A binder for this site had to meet two kinds of chemistry at once. The plasmid stabilization protein from the Bacteroidota/Chlorobiota group presented nonpolar side chains, which favor burial, beside a helix with charged ones, which need water or a polar partner. The binder was an antibody Fv, and every structure and outcome here is a computational estimate that has not been measured.

Target: MKIQLTKTFIDRLNKLVDFIAEDKPTTARKFKVDILNRINKLNKMYYRNRKSIHFNDDNIRELIFKGFKIIYKVYLKEKKIVIFAILKYEENVS

Starting design: VH: QVQLQQSGAEVMKPGASVKISCKGTGYNFAIDSMEWVKQRPGHGLERIGEIEPFDGETNYNEKFRGKATFTADKSSKTAYMQLSSLTSEDSAVYYCARKSFDLEARDYWGQGTSVTVSS VL: DVLMTQTPLSLPVSLGDQASISCRSSQSLYDEYLGTFLEWYLQKPGQSPKLLIYKVSNRASGVPDRFSGSGSGTDFTLKISRVEAEDLGVYYCFQSTYKPYTFGGGTKLEIK

Structure prediction before any mutation:
């Protein structure tokens, strides 16, 4: 499976990284690396994560990691995964 | 097919607010961003900003912060832009455009909504 | 902000001519990880803009192959190999590599 990161996802990720880096630049760098490393694991286990509550599409999944929700779409025919969003995950907030 | 249908022309007085709608059909409205673009007579195109309908995340060109406000309603497949405290500088044609997350480009545009601010 | 400068401002042509429109950015539009987000749009009189080219050189669906985009860094070009009457209007380049995303000033393609 090929993993494609969209500019929208990168922009959202960099905004989060920049916010953390205002106070703790080393922590911000580790956060970015940890997020990207976790995304690379989707190459093998991409349907283990839950369906997205934001979309009516079974191929759009949410990876929950470090208090964030990473949203991606699986394209089985093209053998690719497109990562297109990251946002704060709050389990008990509608 | 993908269609973006905008609300009709508006004639407004200075100091008023106006809300322009853009209904997107023929695609999954929640996935692609909706962008807003301004065109004054005799001027080029100017991007105002965008909204992502699935979670309501917005980004604005700083020039329009406080002037423009975006919202979206997934159930009605409609994006909105409100312009506040209207002046003659706000007289323009306003476009909505779909930013395809696949192409990462504005592949479909609404027909435009003319806003005229006059005393 | 990334300033986008288009030349020429007006391009008079005869039908069948080759046309070339330049777009220059105030800084490189190349992102080492994501590449370059440079688009071309045509706005015909009385109409909405229409996407021609995205990511420098990819033609949008339904765009004739007489349109081609090229360039890198700060210098980008749209070429029309044989101008037809339906190609007349204002051409805009647009960059979306760096916020705020910005349009060029436009190039009017018109008959001599």
């Amino acid at each position: 499976m090929k993993i494609q990161l969209t500019k929208t996802f990168i922009d959202r990720l960099n905004k989060l990284v920049d916010f953390i880096a205002e106070d703790k630049p080393t922590t911000a760098r580790k956060f970015k690396v940890d997020i990207l490393n976790r995304i690379n694991k989707l190459n093998k286990m991409y349907y283990r994560n839950r369906k997205s509550i934001h979309f009516n599409d079974d191929n759009i999944r949410e990876l929950i990691f470090k208090g964030f929700k990473i949203i991606y779409k699986v394209y089985l025919k093209e053998k690719k995964i497109v990562i297109f969003a990251i946002l704060k995950y709050e389990e008990n907030v509608s | 097919q993908v269609q973006l249908q905008q609300s009709g022309a508006e004639v407004m007085k200075p100091g008023a607010s106006v809300k322009i709608s853009c209904k997107g059909t023929g695609y999954n409205f929640a996935i692609d961003s909706m962008e807003w673009v301004k065109q004054r007579p005799g001027h080029g195109l100017e991007r105002i900003g965008e909204i992502e309908p699935f979670d309501g995340e917005t980004n604005y060109n700083e020039k329009f912060r406080g002037k423009a406000t975006f919202t979206a309603d997934k159930s009605s497949k409609t994006a909105y832009m409100q312009l506040s405290s209207l002046t003659s500088e706000d007289s323009a044609v306003y476009y909505c455009a779909r930013k395809s997350f696949d192409l990462e480009a504005r592949d479909y545009w609404g027909q435009g909504t003319s806003v005229t601010v006059s005393s | 902000d990334v300033l986008m400068t288009q030349t020429p401002l007006s391009l008079p042509v005869s039908l069948g001519d080759q046309a070339s429109i330049s777009c220059r950015s105030s800084q490189s539009l190349y992102d080492e990880y994501l590449g370059t987000f440079l688009e071309w749009y045509l706005q015909k009189p009385g109409q909405s803009p229409k996407l021609l080219i995205y990511k420098v050189s990819n033609r949008a669906s339904g765009v004739p192959d007489r349109f081609s985009g090229s360039g890198s860094g700060t210098d980008f070009t749209l070429k029309i190999s044989r101008v037809e009457a339906e190609d007349l209007g204002v051409y805009y380049c647009f960059q979306s590599t760096y916020k705020p995303y910005t349009f060029g000033g436009g190039t009017k393609l018109e008959i001599k």

Numbering is sequential along each chain. Binder residues are marked HC (heavy chain) or LC (light chain), and unmarked residues are the target's. Each step was compared with the reference, the best design up to then.

The predicted verdict on the first step, HC A30P + HC D55N + LC K99N, was greatly reduced binding. HC Ala30 had rested on Phe55, HC Asp55 had formed a salt bridge with Arg12, and LC Lys99 had grazed Asp11. The variant could not be docked reliably, leaving the cause open.

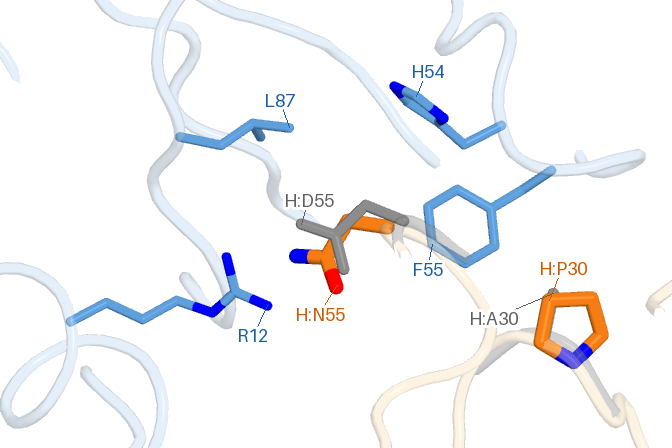
HC A30P + HC D55N overlaid on the reference pose near Arg12 and Phe55, with old side chains gray, new ones orange and target residues blue. These views use one predicted model apiece and draw its polar contacts as dashes; some don't hold up in repeat predictions, and the text doesn't count them.

Applied to the starting design, HC E104Y + LC S96G + LC Y101R was predicted to be very detrimental. HC Glu104 had lain against Thr6 and hydrogen-bonded to the Lys7 backbone, LC Ser96 had brushed Lys7, and LC Tyr101 had hydrogen-bonded to Asp11. No dependable pose emerged. Removing an acid and adding arginine near Lys7 may have been electrostatically unfavorable.

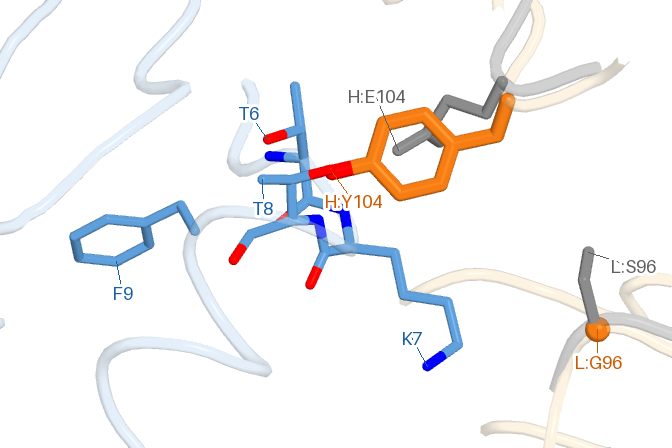
HC E104Y + LC S96G overlaid on the reference pose beside Thr6, Lys7 and Thr8.

The LC K99N form performed far worse than the reference in the prediction, again without a credible pose. This substitution alone could therefore account for the first step. The lysine's faint contact with Asp11 hardly explained such a loss, though its charge may have mattered.

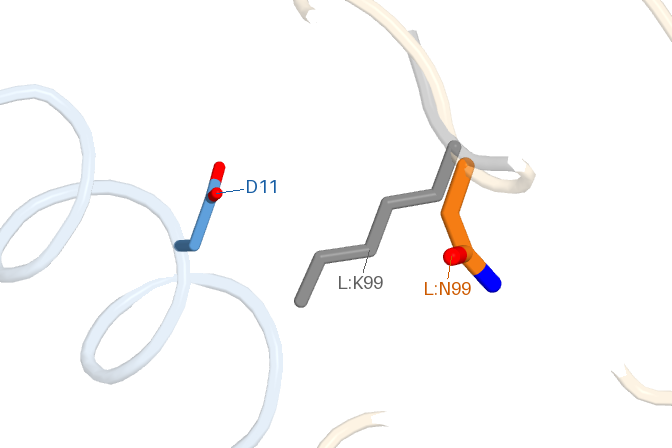
LC K99N overlaid on the reference pose next to Asp11.

As for HC F54W, the binder ended up with better predicted binding and became the reference. The phenylalanine in CDR-H2 had contacted Arg12, His54, Phe55, Ile71 and Ala85. Tryptophan gave up Arg12, kept the rest and reached Leu87, so its larger ring plausibly buried more nonpolar surface.

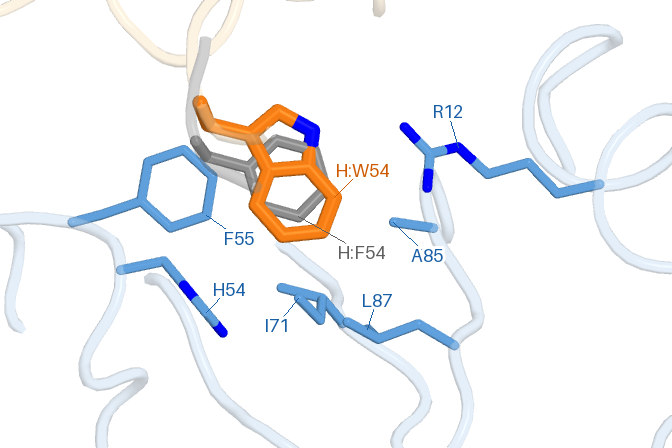
HC F54W among Arg12, His54, Phe55, Ile71, Ala85 and Leu87.

HC I31L + HC W54Y + HC D102Y likely made a far looser binder. HC Ile31 had touched Phe55 and Phe84, and HC Trp54 had covered the neighboring patch. HC Asp102, in CDR-H3, had contacted Tyr75, paired with Lys80 and made a backbone hydrogen bond to Gln4. The variant's placement was too uncertain to show what replaced these contacts.

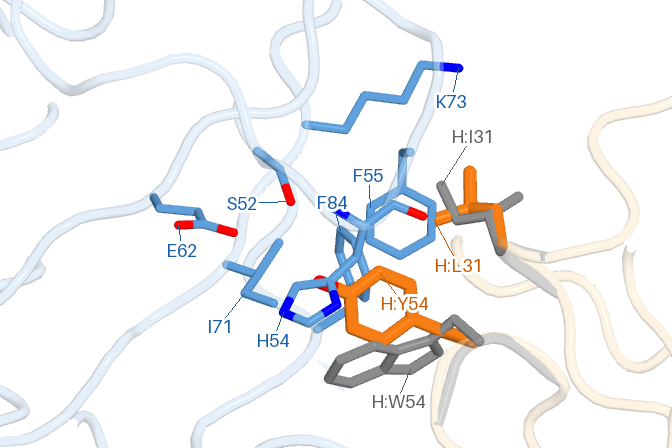
HC W54Y + HC I31L overlaid on the reference pose near Phe55, Ile71 and Phe84.

Without the leucine, the HC W54Y + HC D102Y variant was still modelled as far worse and had no trustworthy pose. One tyrosine might have buried an unpaired hydroxyl near Ile71, or the other might have been too bulky beside Tyr75. Their effects were not separated.

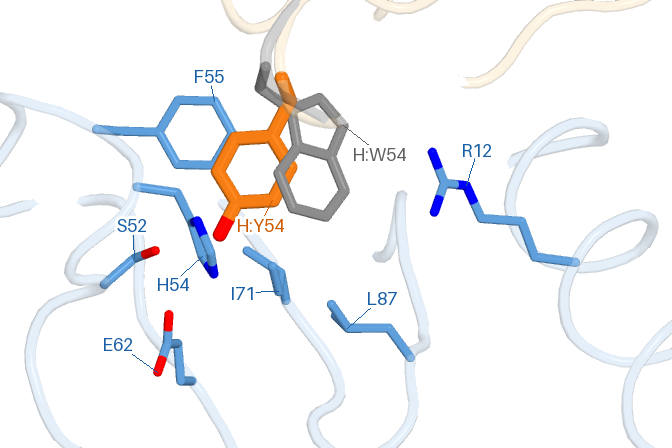
HC W54Y overlaid on the reference pose near His54, Phe55 and Ile71.

The computed verdict on HC A30P + HC F101I + HC E104D was greatly improved binding, and all three were carried forward. HC Pro30 kept alanine's contact with Phe55. HC Ile101 retained Val82 and Phe84 but released Lys73 and Tyr75. HC Asp104 lost a hydrogen bond to Gln4 while still engaging Thr6 and the Lys7 backbone. Elsewhere, HC Ile31 reached Ile60, HC Glu52 reached Thr8 and LC Tyr33 reached Lys32. The smaller CDR-H3 side chains may have let the binder settle closer, or proline may have stiffened CDR-H1.

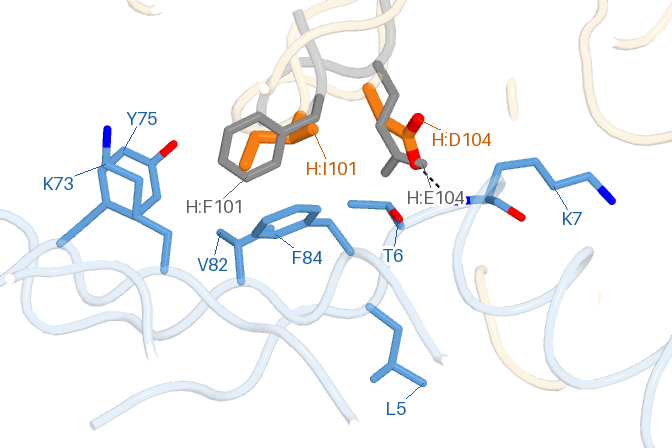
HC F101I + HC E104D near Thr6, Lys7, Val82 and Phe84.

HC D55T + HC E57W + LC Y33Q was predicted to be neutral, and the reference stood. HC Thr55 lost the Arg12 salt bridge. HC Glu57 had paired with Arg12 and Lys15, whereas tryptophan only skimmed Arg12. LC Gln33 traded tyrosine's packing against Lys32 and Leu36 for contact with Ile10 and a hydrogen bond to Lys32. The salt bridge from LC Lys99 to Asp11 also disappeared. These ion pairs were apparently either worth little or compensated.

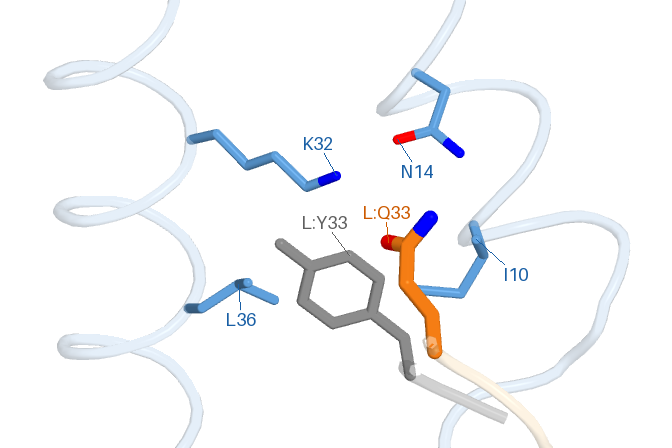
LC Y33Q near Ile10, Lys32 and Leu36.

The HC E57W + HC D102L + LC Y33I form was computed to perform better and became the reference. This time HC Trp57 lay along Thr8, Asp11, Arg12 and Lys15, replacing ion pairs with broad packing. HC Leu102 lost the Lys80 salt bridge, kept Gln4 and Tyr75, and added Glu78. LC Ile33 made only glancing contacts. HC Glu50 gained a hydrogen bond to Thr8, though near the like-charged Asp11, and the HC Ile101 backbone gained one to Gln4. Better burial was a plausible cause, but no single substitution could be credited.

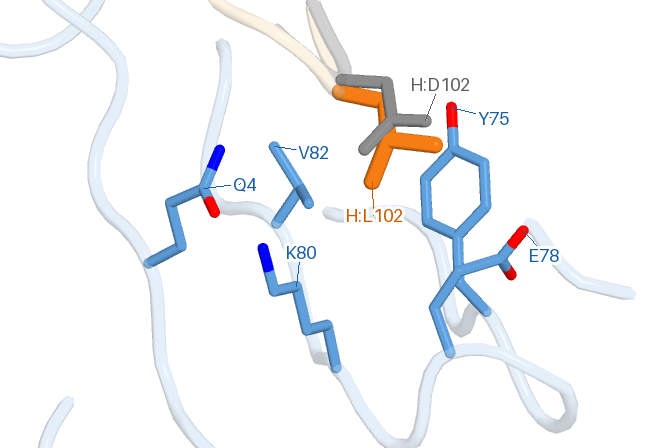
HC D102L beside Gln4, Tyr75, Glu78 and Lys80.

With HC L102M + LC K99H, predicted binding ended up about as before, and neither was kept. Methionine added Lys80 to leucine's contacts. Histidine replaced the Asp11 salt bridge with hydrogen bonds to Lys7 and Asp11, while LC Thr97 lost its backbone bond to Lys7. Lysine was thus not indispensable here, despite the earlier asparagine result.

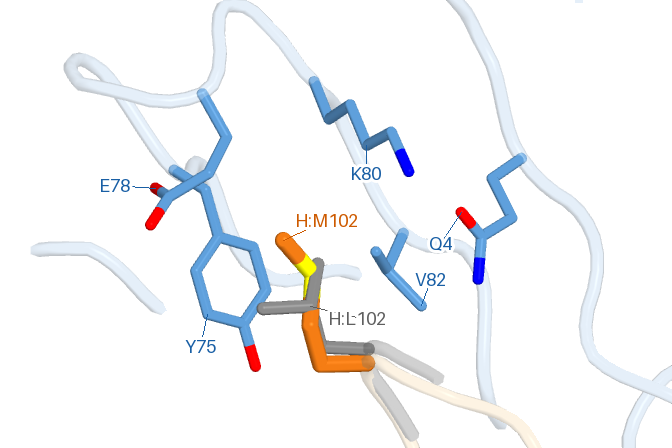
HC L102M near Tyr75, Glu78 and Lys80.

HC L102I likely made the binder neither tighter nor looser, so leucine stayed. Isoleucine preserved the Gln4 backbone bond and the packing against Tyr75 and Glu78, suggesting that branching mattered little.

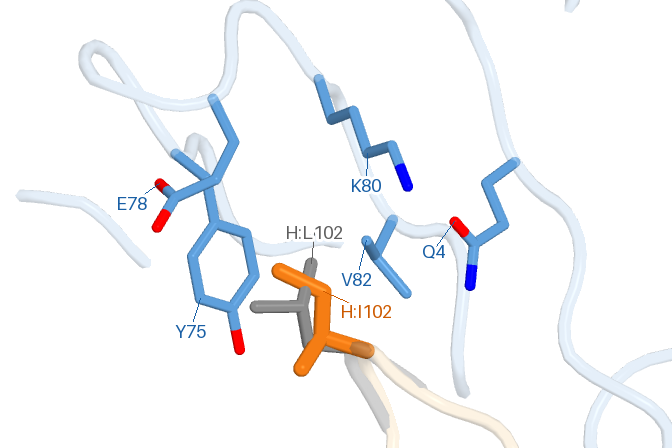
HC L102I beside Gln4, Tyr75 and Glu78.

The HC W54N + HC D55M variant performed far worse in the model, and its pose shifted. HC Asn54 left His54, Phe55, Ile71 and Ala85, contacting only Leu87 and Lys88. HC Met55 exchanged the Arg12 salt bridge for contact with Lys88, and HC Pro30 came off Phe55. Since losing HC Asp55 had been tolerated once, the missing aromatic anchor was the likelier cause.

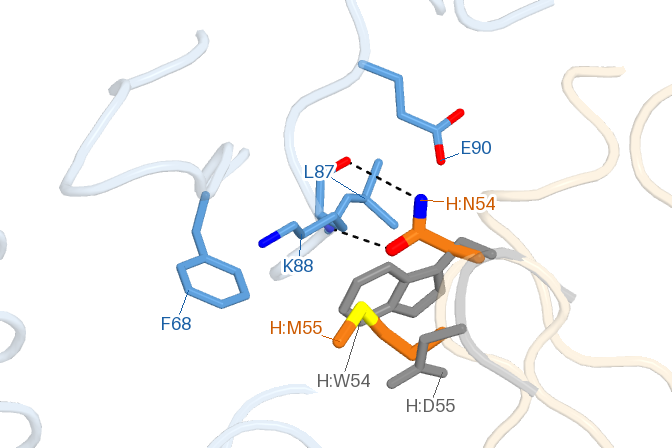
HC W54N + HC D55M near Leu87 and Lys88, with the reference overlaid on the variant's pose.

The predicted verdict on HC I31L + HC W54F was improved binding, making it the reference. HC Leu31 kept Phe55 and Phe84 but dropped Ile60 and Lys73, while HC Phe54 gave up only Leu87. HC Trp57 left Lys15, and LC Lys99 lost its salt bridge. These shrinking contacts did not explain the gain. Tryptophan's earlier advantage may have depended on its neighbors.

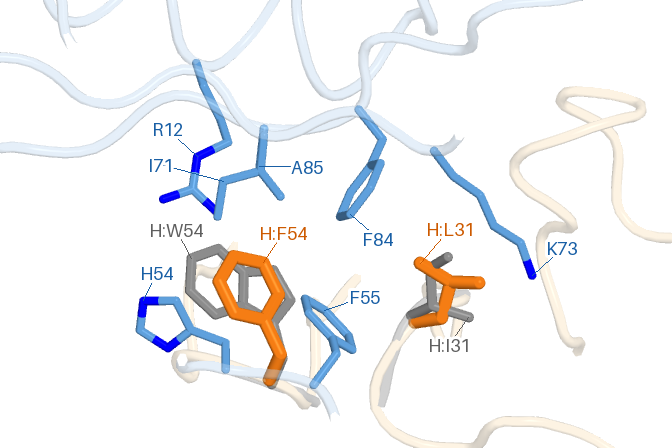
HC W54F + HC I31L near Phe55, Ile71, Phe84 and Ala85.

HC L31G + HC E52R + HC D55T was predicted to be severely detrimental and yielded no reliable pose. Glycine removed the side chain that had met Phe55 and Phe84. Both acids paired with Arg12 were also lost, and the arginine replacing HC Glu52 might have repelled it.

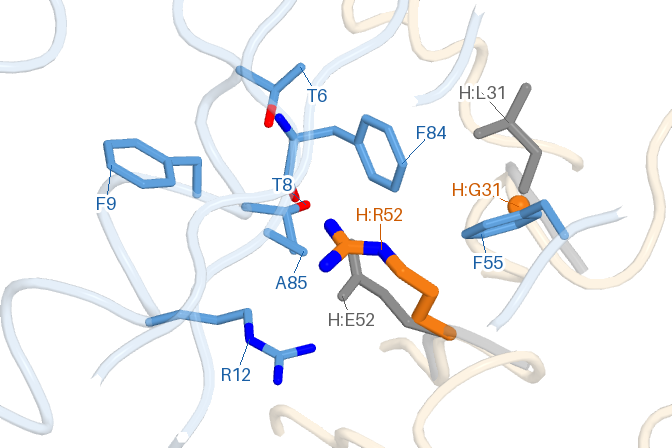
HC E52R + HC L31G overlaid on the reference pose near Thr8, Arg12, Phe55 and Phe84.

The HC I101M + HC L102Q + LC Y101F form was computed to perform worse and was set aside. HC Met101 gained Lys73 but lost Thr6 and the backbone bond to Gln4. HC Gln102 left Glu78 and hydrogen-bonded to Lys80. LC Phe101 still touched Lys7 but, lacking a hydroxyl, lost the hydrogen bonds to Lys7 and Asp11. The lost bonds may have outweighed the new contacts.

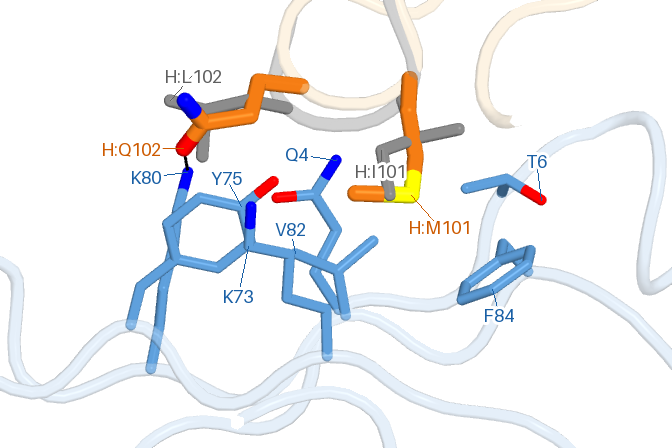
HC I101M + HC L102Q near Gln4, Tyr75, Lys80, Val82 and Phe84.

The best design came from the thirteenth step and was predicted, with a confidently modelled interface, to bind far better than the start. It carried HC A30P + HC I31L + HC E57W + HC F101I + HC D102L + HC E104D + LC Y33I.

Final design: VH: QVQLQQSGAEVMKPGASVKISCKGTGYNFPLDSMEWVKQRPGHGLERIGEIEPFDGWTNYNEKFRGKATFTADKSSKTAYMQLSSLTSEDSAVYYCARKSILLDARDYWGQGTSVTVSS VL: DVLMTQTPLSLPVSLGDQASISCRSSQSLYDEILGTFLEWYLQKPGQSPKLLIYKVSNRASGVPDRFSGSGSGTDFTLKISRVEAEDLGVYYCFQSTYKPYTFGGGTKLEIK

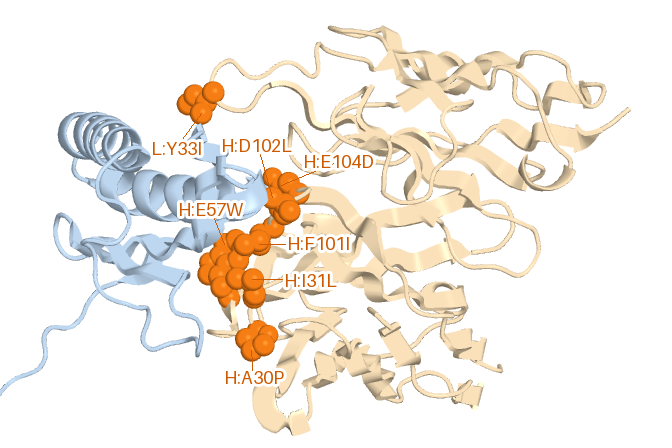
The final complex, with the target pale blue, the binder pale orange and side chains differing from the start as orange spheres.

Over the target's nonpolar surface, the predictions favored phenylalanine or tryptophan at HC 54 against Phe55, Ile71 and Ala85, with HC Pro30 and HC Leu31 alongside. They favored HC Ile101 on Val82 and Phe84, and a medium-sized nonpolar residue at HC 102 against Tyr75. Along the helix, the preferred design placed HC Trp57 across the surface, HC Glu52 and HC Asp55 near Arg12, HC Asp104 at the Lys7 backbone, and the LC Tyr101 hydroxyl by Lys7 and Asp11, with lysine or histidine at LC 99.

The clearest substitution to avoid was LC K99N. Tyrosines at HC 54 and HC 102, asparagine at HC 54, glycine at HC 31, and arginine at HC 52 or LC 101 were also disfavored, although only tested in combinations.